The binder covers a mostly helical surface of an ECF-subfamily RNA polymerase sigma-70 factor from Bacteroidota, where hydrophobic side chains lie among arginines and glutamines.

Target sequence: MHRCEVTDEMLLNALKNHDSYAFEAIYHRYWRRLFVFVYQQMGSKDEAEEVLQDLMLSLWQNRSDSNIRNLRSYLFIAARNLVNMHYRKEINLRKYREFQLMQEVMESIPPENAVYEKELLDAIEKVLEKLPEKTACIFRMNKLDHVSVNKIATHMGLSDKAVEYHLSKSMKVMRKQLQRYLLAN

Starting 65-residue minibinder: MRFSRRDIIRIAGLLLRAAGRFFDRDTYRRIRPIFRRLARSSDPDEQDRLLDTMFDLYDEAVRRS

Predicted complex (target, then binder):
């Protein structure tokens, strides 16, 4: 007789009824999977553990929320969002900028051309060195230093729309040049 | 109710990247074609099914590591 495992749906229903055993079961089911996922984004065990603790606390606090239909997808999406919030709050600007840039580049590259992280970071740096100085400066300020479009515009004596135009152009060049570098291999 | 296509693709990309960094090349090679189908899919039910398949492979690899 096949043993019926407790499903995520059953755990969610029990959790909605304040069942601490269901909460513990979700914790044990997902902790390791979520930790690997968060750690690869943050590179720090302590920060990854903090994100996971915040995630589980949020799950408990919002346990009556009827909007969760797929627990696994919910947990991974929530974990990604908490990583983003953690970086804004704790300010490791270089790690956050690298993470955000990598996500933007990955979204612009056809899926069949996925690449390893180190090769991608090296290629990004090479492209930045080849951009026109003004465009590269605006890209670095916005994408690497997290300076708002408005503050960049004020600093450089440009309109907000002009800064946005430079950012859009720089992203198009970045995607095109990275495809050429990465696809050549 | 249903997660956006953008969120689904972003999570799928992170699973593929984790596979390339932390697991064996066989796991990466198994996940990559599923990611490609997911990224091209316009059917939300297919997107959800493919993401679940990627999670299953990811979960299996985490257990082995």
């Amino acid at each position: 007789m096949h043993r019926c495992e407790v499903t995520d749906e059953m755990l969610l229903n029990a959790l909605k009824n304040h069942d601490s055993y269901a909460f513990e079961a979700i914790y044990h089911r997902y902790w390791r999977r979520l930790f690997v996922f968060v750690y690869q984004q943050m590179g720090s065990k302590d920060e990854a553990e903090e994100v996971l603790q915040d995630l589980m606390l949020s799950l408990w606090q919002n346990r009556s929320d009827s909007n969760i239909r797929n627990l696994r997808s919910y947990l991974f999406i929530a974990a990604r969002n908490l990583v983003n919030m953690h970086y804004r709050k704790e300010i490791n600007l270089r790690k956050y900028r690298e993470f955000q840039l990598m996500q933007e580049v990955m979204e612009s590259i056809p899926p069949e051309n996925a690449v390893y992280e180190k090769e991608l970071l090296d290629a990004i740096e090479k492209v930045l060195e080849k951009l026109p100085e003004k465009t590269a400066c605006i890209f670095r300020m916005n994408k690497l230093d997290h300076v708002s479009v408005n503050k960049i515009a004020t600093h450089m004596g440009l309109s907000d729309k002009a800064v946005e135009y430079h950012l859009s152009k720089s992203m198009k060049v970045m995607r095109k040049q990275l495809q050429r570098y990465l696809l050549a291999n | 109710m249903r997660f956006s296509r953008r969120d689904i693709i972003r999570i799928a990309g992170l699973l593929l990247r984790a596979a390339g960094r932390f697991f064996d090349r066989d796991t990466y090679r198994r996940i990559r074609p599923i990611f490609r189908r997911l990224a091209r899919s316009s059917d939300p039910d297919e997107q959800d099914r493919l993401l679940d398949t990627m999670f299953d492979l990811y979960d299996e690899a985490v257990r082995r590591s």

The structures here are computed, and every binding outcome is inferred from them, never measured.

The binder's first and third helices flank the target's Phe37, Phe76 and Ile77, while its second reaches a target loop. Each candidate carries mutations in the incumbent, the best binder so far.

## Candidate 1

Problem: What is the predicted binding consequence of Arg21Tyr/Arg36Lys?

Solution: Decline. Binder Arg21 hydrogen-bonds to the target's Gln40 backbone and pairs with Glu117, while Arg36 bonds to the Glu112 backbone. Tyrosine lacks the charge and lysine offers fewer hydrogen bonds, so either could contribute. No reliable pose emerges.

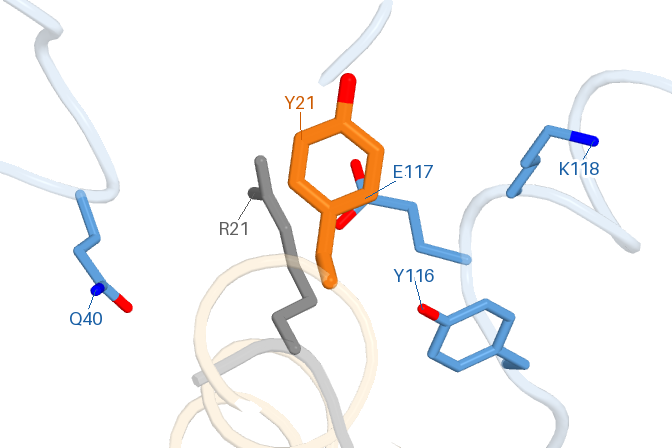
Arg21Tyr, old side chain gray and new orange, with target Gln40 and Glu117 in blue. Dashes in these pictures mark polar contacts in a single prediction; the text counts only contacts that most of the models share.

## Candidate 2

Problem: True or false: with Met1Glu/Phe3Leu, predicted binding falls below the incumbent's.

Solution: True, it binds less well in the model. Binder Met1 only grazes the target, but neighboring loop residue Phe3 rests on the target's Ser73, Tyr74 and Ile77. Leucine may cover that patch poorly, though the placement is uncertain and Glu1 could share responsibility.

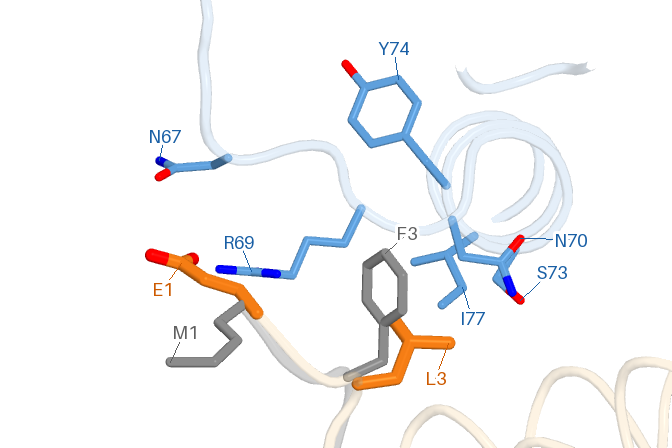
Met1Glu/Phe3Leu overlaid on the earlier pose, near target Arg69, Tyr74 and Ile77.

## Candidate 3

Problem: Any predicted binding penalty from Phe22His/Leu51Tyr?

Solution: Yes, a large one. Binder Phe22, in helix 1, lies against the target's Tyr39 and Gln40; Leu51, in helix 3, just brushes Ser73. Histidine is more polar and tyrosine bulkier, but without a credible pose neither can be singled out.

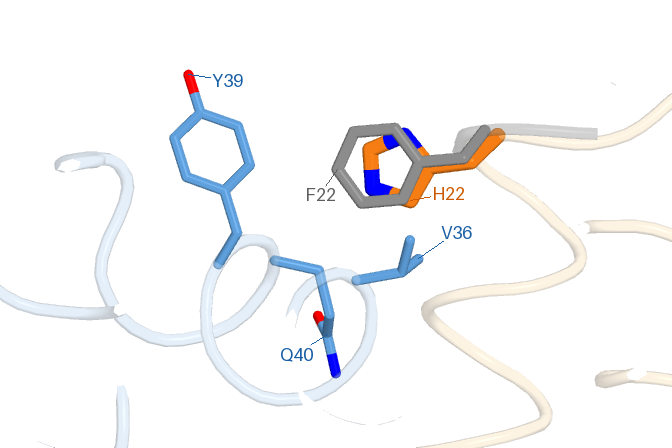
Phe22His overlaid on the earlier pose, beside target Tyr39 and Gln40.

## Candidate 4

Problem: Verdict on Phe22Met/Asp56Leu?

Solution: Strongly detrimental to predicted binding. Methionine gives up the binder's ring against target Tyr39 and Gln40, and leucine cannot replace Asp56's salt bridge to target Arg72. Either loss might explain why the model finds no convincing placement.

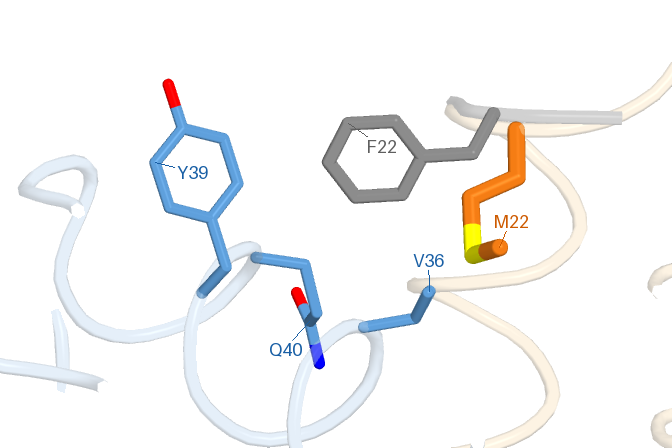
Phe22Met overlaid on the earlier pose, near target Val36, Tyr39 and Gln40.

## Candidate 5

Problem: True or false: Arg17Gln/Asp59Thr is expected to outperform the incumbent.

Solution: False, it is predicted to underperform badly. Binder Arg17 pairs with target Glu117, and Asp59 with both Arg33 and Arg72. Neutral replacements cannot make these salt bridges, which plausibly accounts for the unresolved pose.

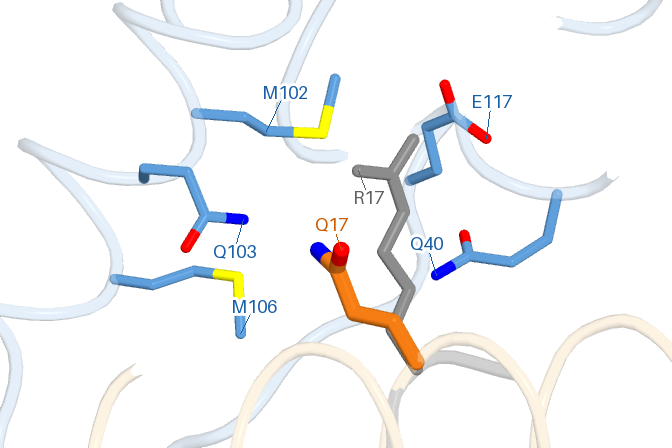
Arg17Gln overlaid on the earlier pose, near target Met102 and Glu117.

## Candidate 6

Problem: What does Ile11Val/Ala39Leu do to predicted binding?

Solution: Improvement. In helix 1, the smaller Val11 keeps isoleucine's contacts with target Phe76 and Ile77 but leaves Arg80. In helix 2, Leu39 has no steady partner, whereas alanine touched target Pro111. Binder Asp7 now meets Ile77, and the Leu14 backbone bonds to target Gln40. Helix 1 may sit better, though neither mutation is tested alone. Both carry forward in the new incumbent.

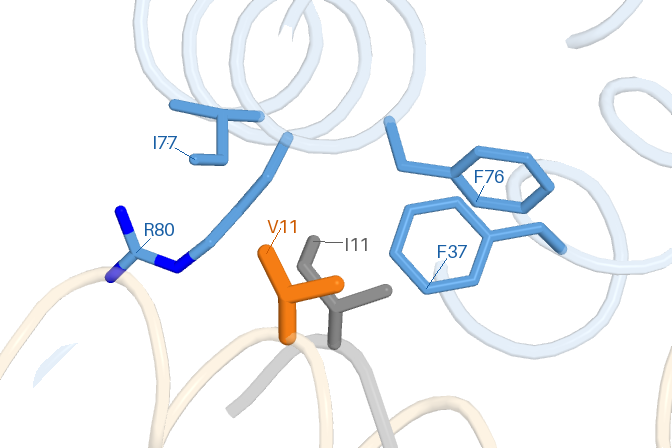
Ile11Val with target Phe37, Phe76, Ile77 and Arg80.

## Candidate 7

Problem: True or false: with Arg6Lys/Asp56Tyr, the binder is predicted to hold the target less well.

Solution: True, far less well, with no dependable pose. Binder Arg6 hardly reaches target Glu107, and lysine preserves its charge. Tyrosine, however, removes Asp56's salt bridge to target Arg72. Two setbacks now involve that aspartate, suggesting its charge matters.

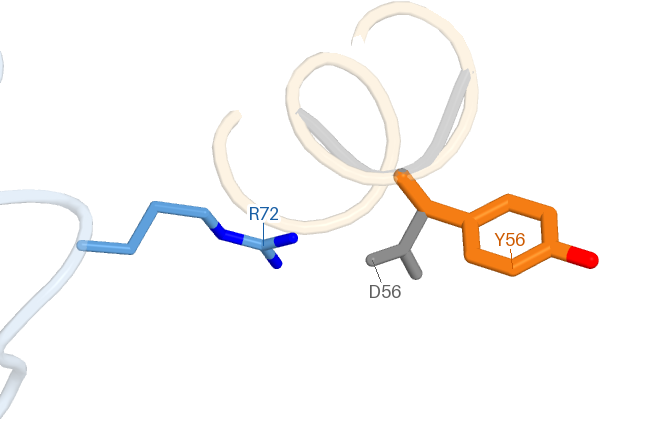
Asp56Tyr overlaid on the earlier pose, facing target Arg72.

## Candidate 8

Problem: Does Arg10Gln/Leu51Met carry a predicted binding penalty?

Solution: Essentially none, and no bonus either. Binder Arg10 pairs with target Glu107 but sits near the like-charged Arg80. Glutamine trades that salt bridge for a hydrogen bond to Arg80, which also pairs with binder Asp7. Met51 makes no lasting contact. Gains and losses seem to cancel, and the incumbent stays.

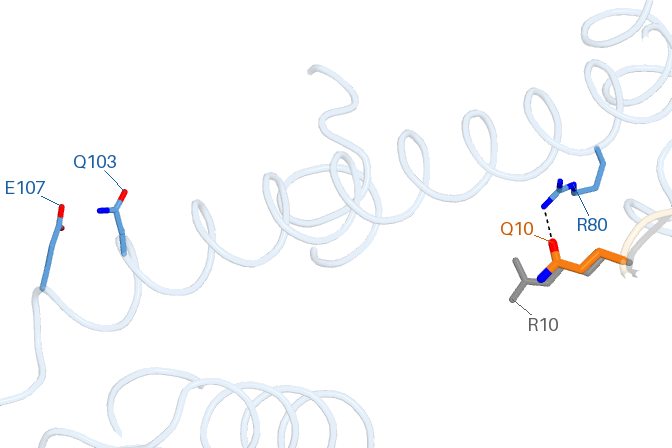
Arg10Gln with target Arg80, Gln103 and Glu107.

## Candidate 9

Problem: What is the verdict on Arg10Tyr/Leu14Val?

Solution: Detrimental to predicted binding. Binder Tyr10 leans on target Arg80 but cannot pair with Glu107. Val14 keeps target Phe37 and Gln41, losing leucine's contact with Arg80 and the backbone bond to Gln40. The pose shifts, and binder Arg17 leaves target Glu117. Valine may be too short here.

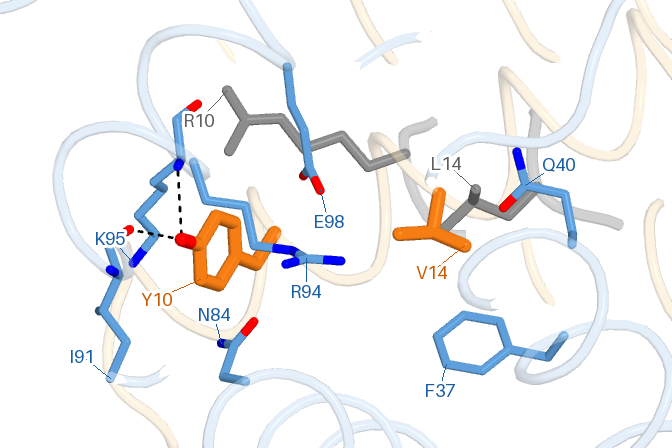
Arg10Tyr/Leu14Val with target residues including Phe37, Gln40 and Asn84.

## Candidate 10

Problem: True or false: Leu14Phe/Arg36Met would beat the incumbent in predicted binding.

Solution: False, it would fall far short. Binder Leu14 fits among target Phe37, Gln41 and Arg80, where a rigid ring may not. Methionine also removes Arg36's positive charge beside target Glu112. With no trustworthy pose, both remain suspects.

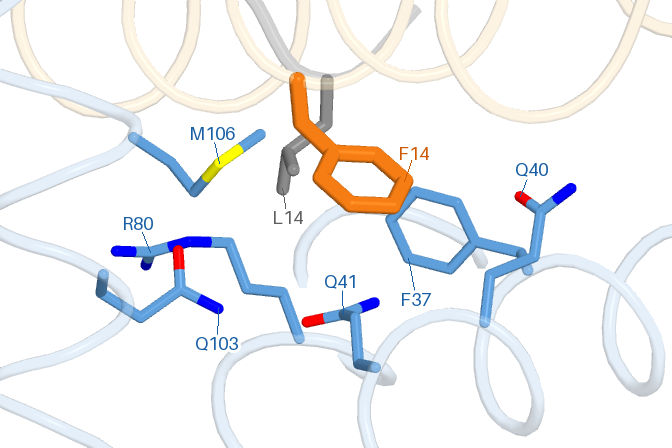
Leu14Phe with target Phe37, Gln40, Gln41 and Arg80.

## Candidate 11

Problem: How would you sum up the predicted effect of Leu14His/Phe55Gln?

Solution: A steep decline. Binder His14 loses the same Arg80 and Gln40 contacts as valine, and Arg17 again leaves target Glu117. In helix 3, Gln55 keeps target Arg72 and hydrogen-bonds to Ser73, but gives up phenylalanine's contact with Phe76. One new hydrogen bond apparently cannot repay the lost packing.

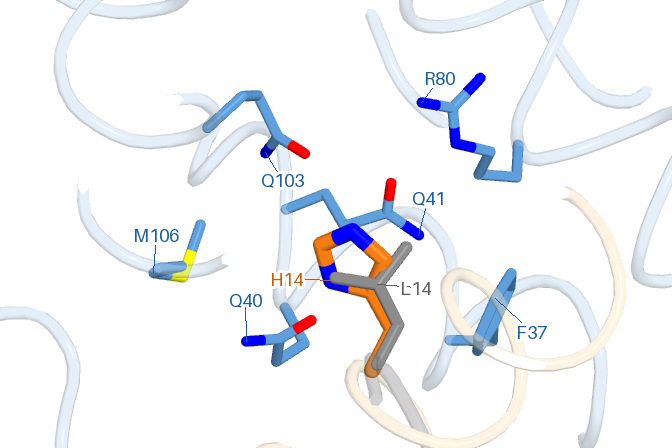
Leu14His with target Phe37, Gln41 and Arg80.

## Candidate 12

Problem: True or false: with Val11Arg/Arg17Asp, modelled binding no longer matches the incumbent's.

Solution: True, it is much weaker. Arginine puts a charge where binder Val11 meets the target's hydrophobic Phe76 and Ile77. Aspartate puts an acid where Arg17 meets target Met106 and the acidic Glu117. Both look like chemical mismatches, though no firm pose confirms this.

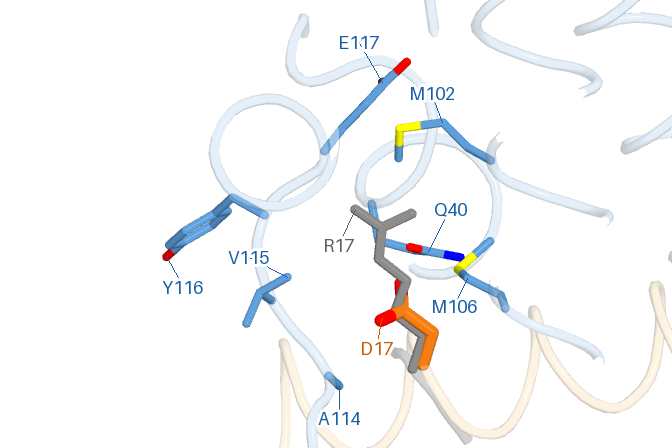
Arg17Asp overlaid on the earlier pose, near target Met106 and Glu117.

## Candidate 13

Problem: Any expected binding cost from Leu16Glu/Phe55Trp?

Solution: Yes, a heavy one, and the placement becomes uncertain. Binder Leu16 has no steady target partner, so glutamate might act through the binder's own fold. Phe55 nestles against target Arg72, Ser73 and Phe76, where tryptophan may be too large.

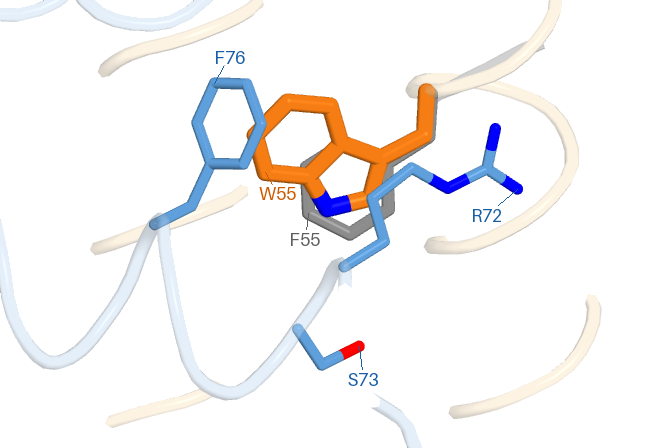
Phe55Trp overlaid on the earlier pose, against target Arg72, Ser73 and Phe76.

## Candidate 14

Problem: Your verdict on Leu51Phe/Ser65Pro?

Solution: Severely detrimental in the prediction, which settles on no pose. Binder Leu51 only skims target Ser73, and a ring may crowd this spot, as tyrosine may have earlier. Proline could also disturb the terminal Ser65's backbone hydrogen bond to target Arg32.

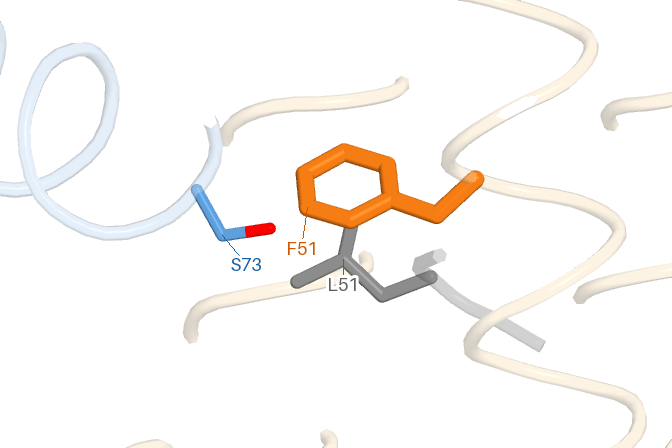
Leu51Phe beside target Ser73.

## Candidate 15

Problem: True or false: Phe3Tyr/Phe55Trp would outperform the incumbent in modelled binding.

Solution: False, it would underperform by a wide margin. Tyrosine adds a hydroxyl where binder Phe3 meets target Ser73, Tyr74 and Ile77. Tryptophan again enlarges the side chain facing target Phe76. Neither Trp55 candidate docks convincingly, which hints at crowding without clearing Tyr3.

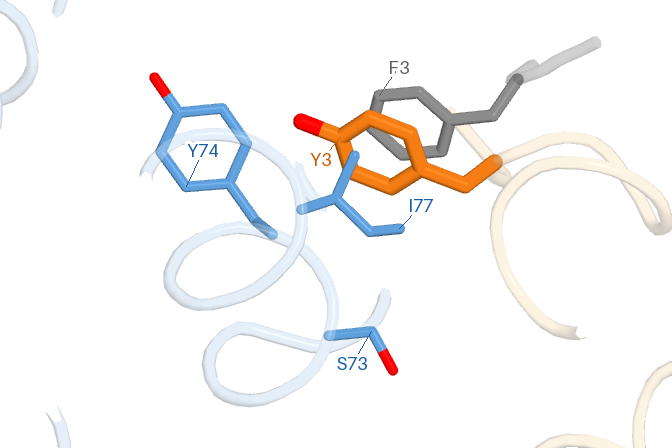
Phe3Tyr with target Ser73, Tyr74 and Ile77.

## Candidate 16

Problem: Which word describes the predicted binding consequence of Asp48Glu/Phe55Leu?

Solution: Improvement. In helix 3, Asp48 has no steady partner, but the longer glutamate forms a salt bridge with target Arg69. Leu55 releases target Ser73 yet keeps Arg72 and, unlike glutamine, Phe76. Binder Arg21 loses its bond to the target's Gln40 backbone. The new bridge, the compact hydrophobic side chain, or both may outweigh that loss. This pair carries forward in the new incumbent.

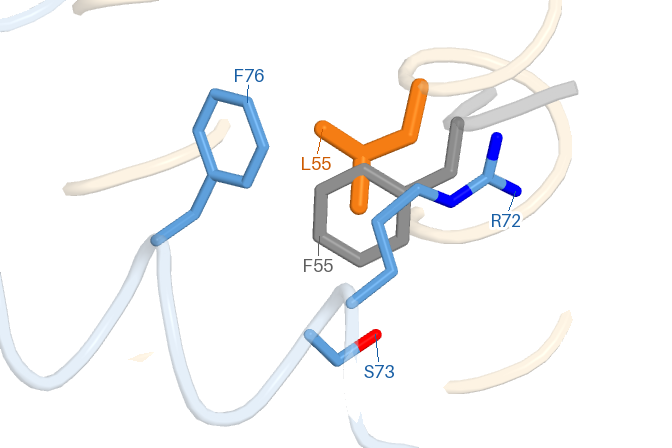
Phe55Leu with target Arg72, Ser73 and Phe76.

## Candidate 17

Problem: True or false: with Ile9Val/Arg10Gly, predicted binding drops below the incumbent's.

Solution: False; it is now predicted to bind better. Binder Val9 loses isoleucine's glancing contact with target Glu107. Gly10 gives up contact with target Gln103 and the Glu107 salt bridge, but removes a positive charge beside Arg80. Binder Asp7 pairs with Arg80, although Arg6 now lies near it too. Relieved repulsion cannot be the whole explanation, since the glutamine candidate only ties and the tyrosine candidate loses. Freed space or Val9 may also help. Both mutations are kept.

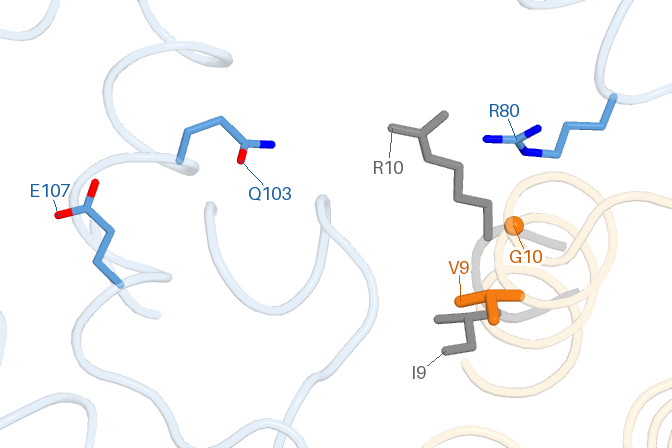
Ile9Val/Arg10Gly with target Arg80, Gln103 and Glu107.

## What the target wants

The best design overall carries Ile9Val/Arg10Gly/Ile11Val/Ala39Leu/Asp48Glu/Phe55Leu. It has a confidently modelled interface and is predicted to bind far better than the start.

Final sequence: MRFSRRDIVGVAGLLLRAAGRFFDRDTYRRIRPIFRRLLRSSDPDEQERLLDTMLDLYDEAVRRS

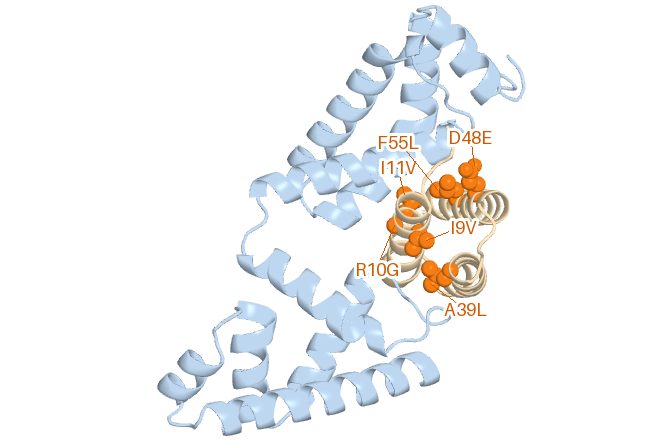
The final complex, target pale blue and binder pale orange, with side chains that differ from the start as orange spheres.

The predictions favor a hydrophobic center with moderately sized side chains: binder Val11, Leu14, Leu15 and Leu55 over the target's Phe37, Phe76 and Ile77. Binder aromatics complete it, with Phe3 on target Tyr74 and Ile77, Phe22 on Gln40, and Tyr58 packing and bonding to the backbone of Arg33 and Phe37.

Around this center, they favor acids facing the target's arginines: binder Asp7 to Arg80, Glu48 to Arg69, Asp52 and Asp56 to Arg72, and Asp59 to Arg33 and Arg72. The backbones of binder Val62 and Ser65 hold target Arg32, and position 10 does best when small.

Because mutations come in pairs, the cautions are inferences. The predictions disfavor removing the binder's acids at 56 and 59, placing polar or charged residues at 11 or 55, and adding rings at 51 or tryptophan at 55. Every candidate replacing binder Phe3, Leu14, Arg17, Phe22 or Arg36 also fares worse, so those are best left in place.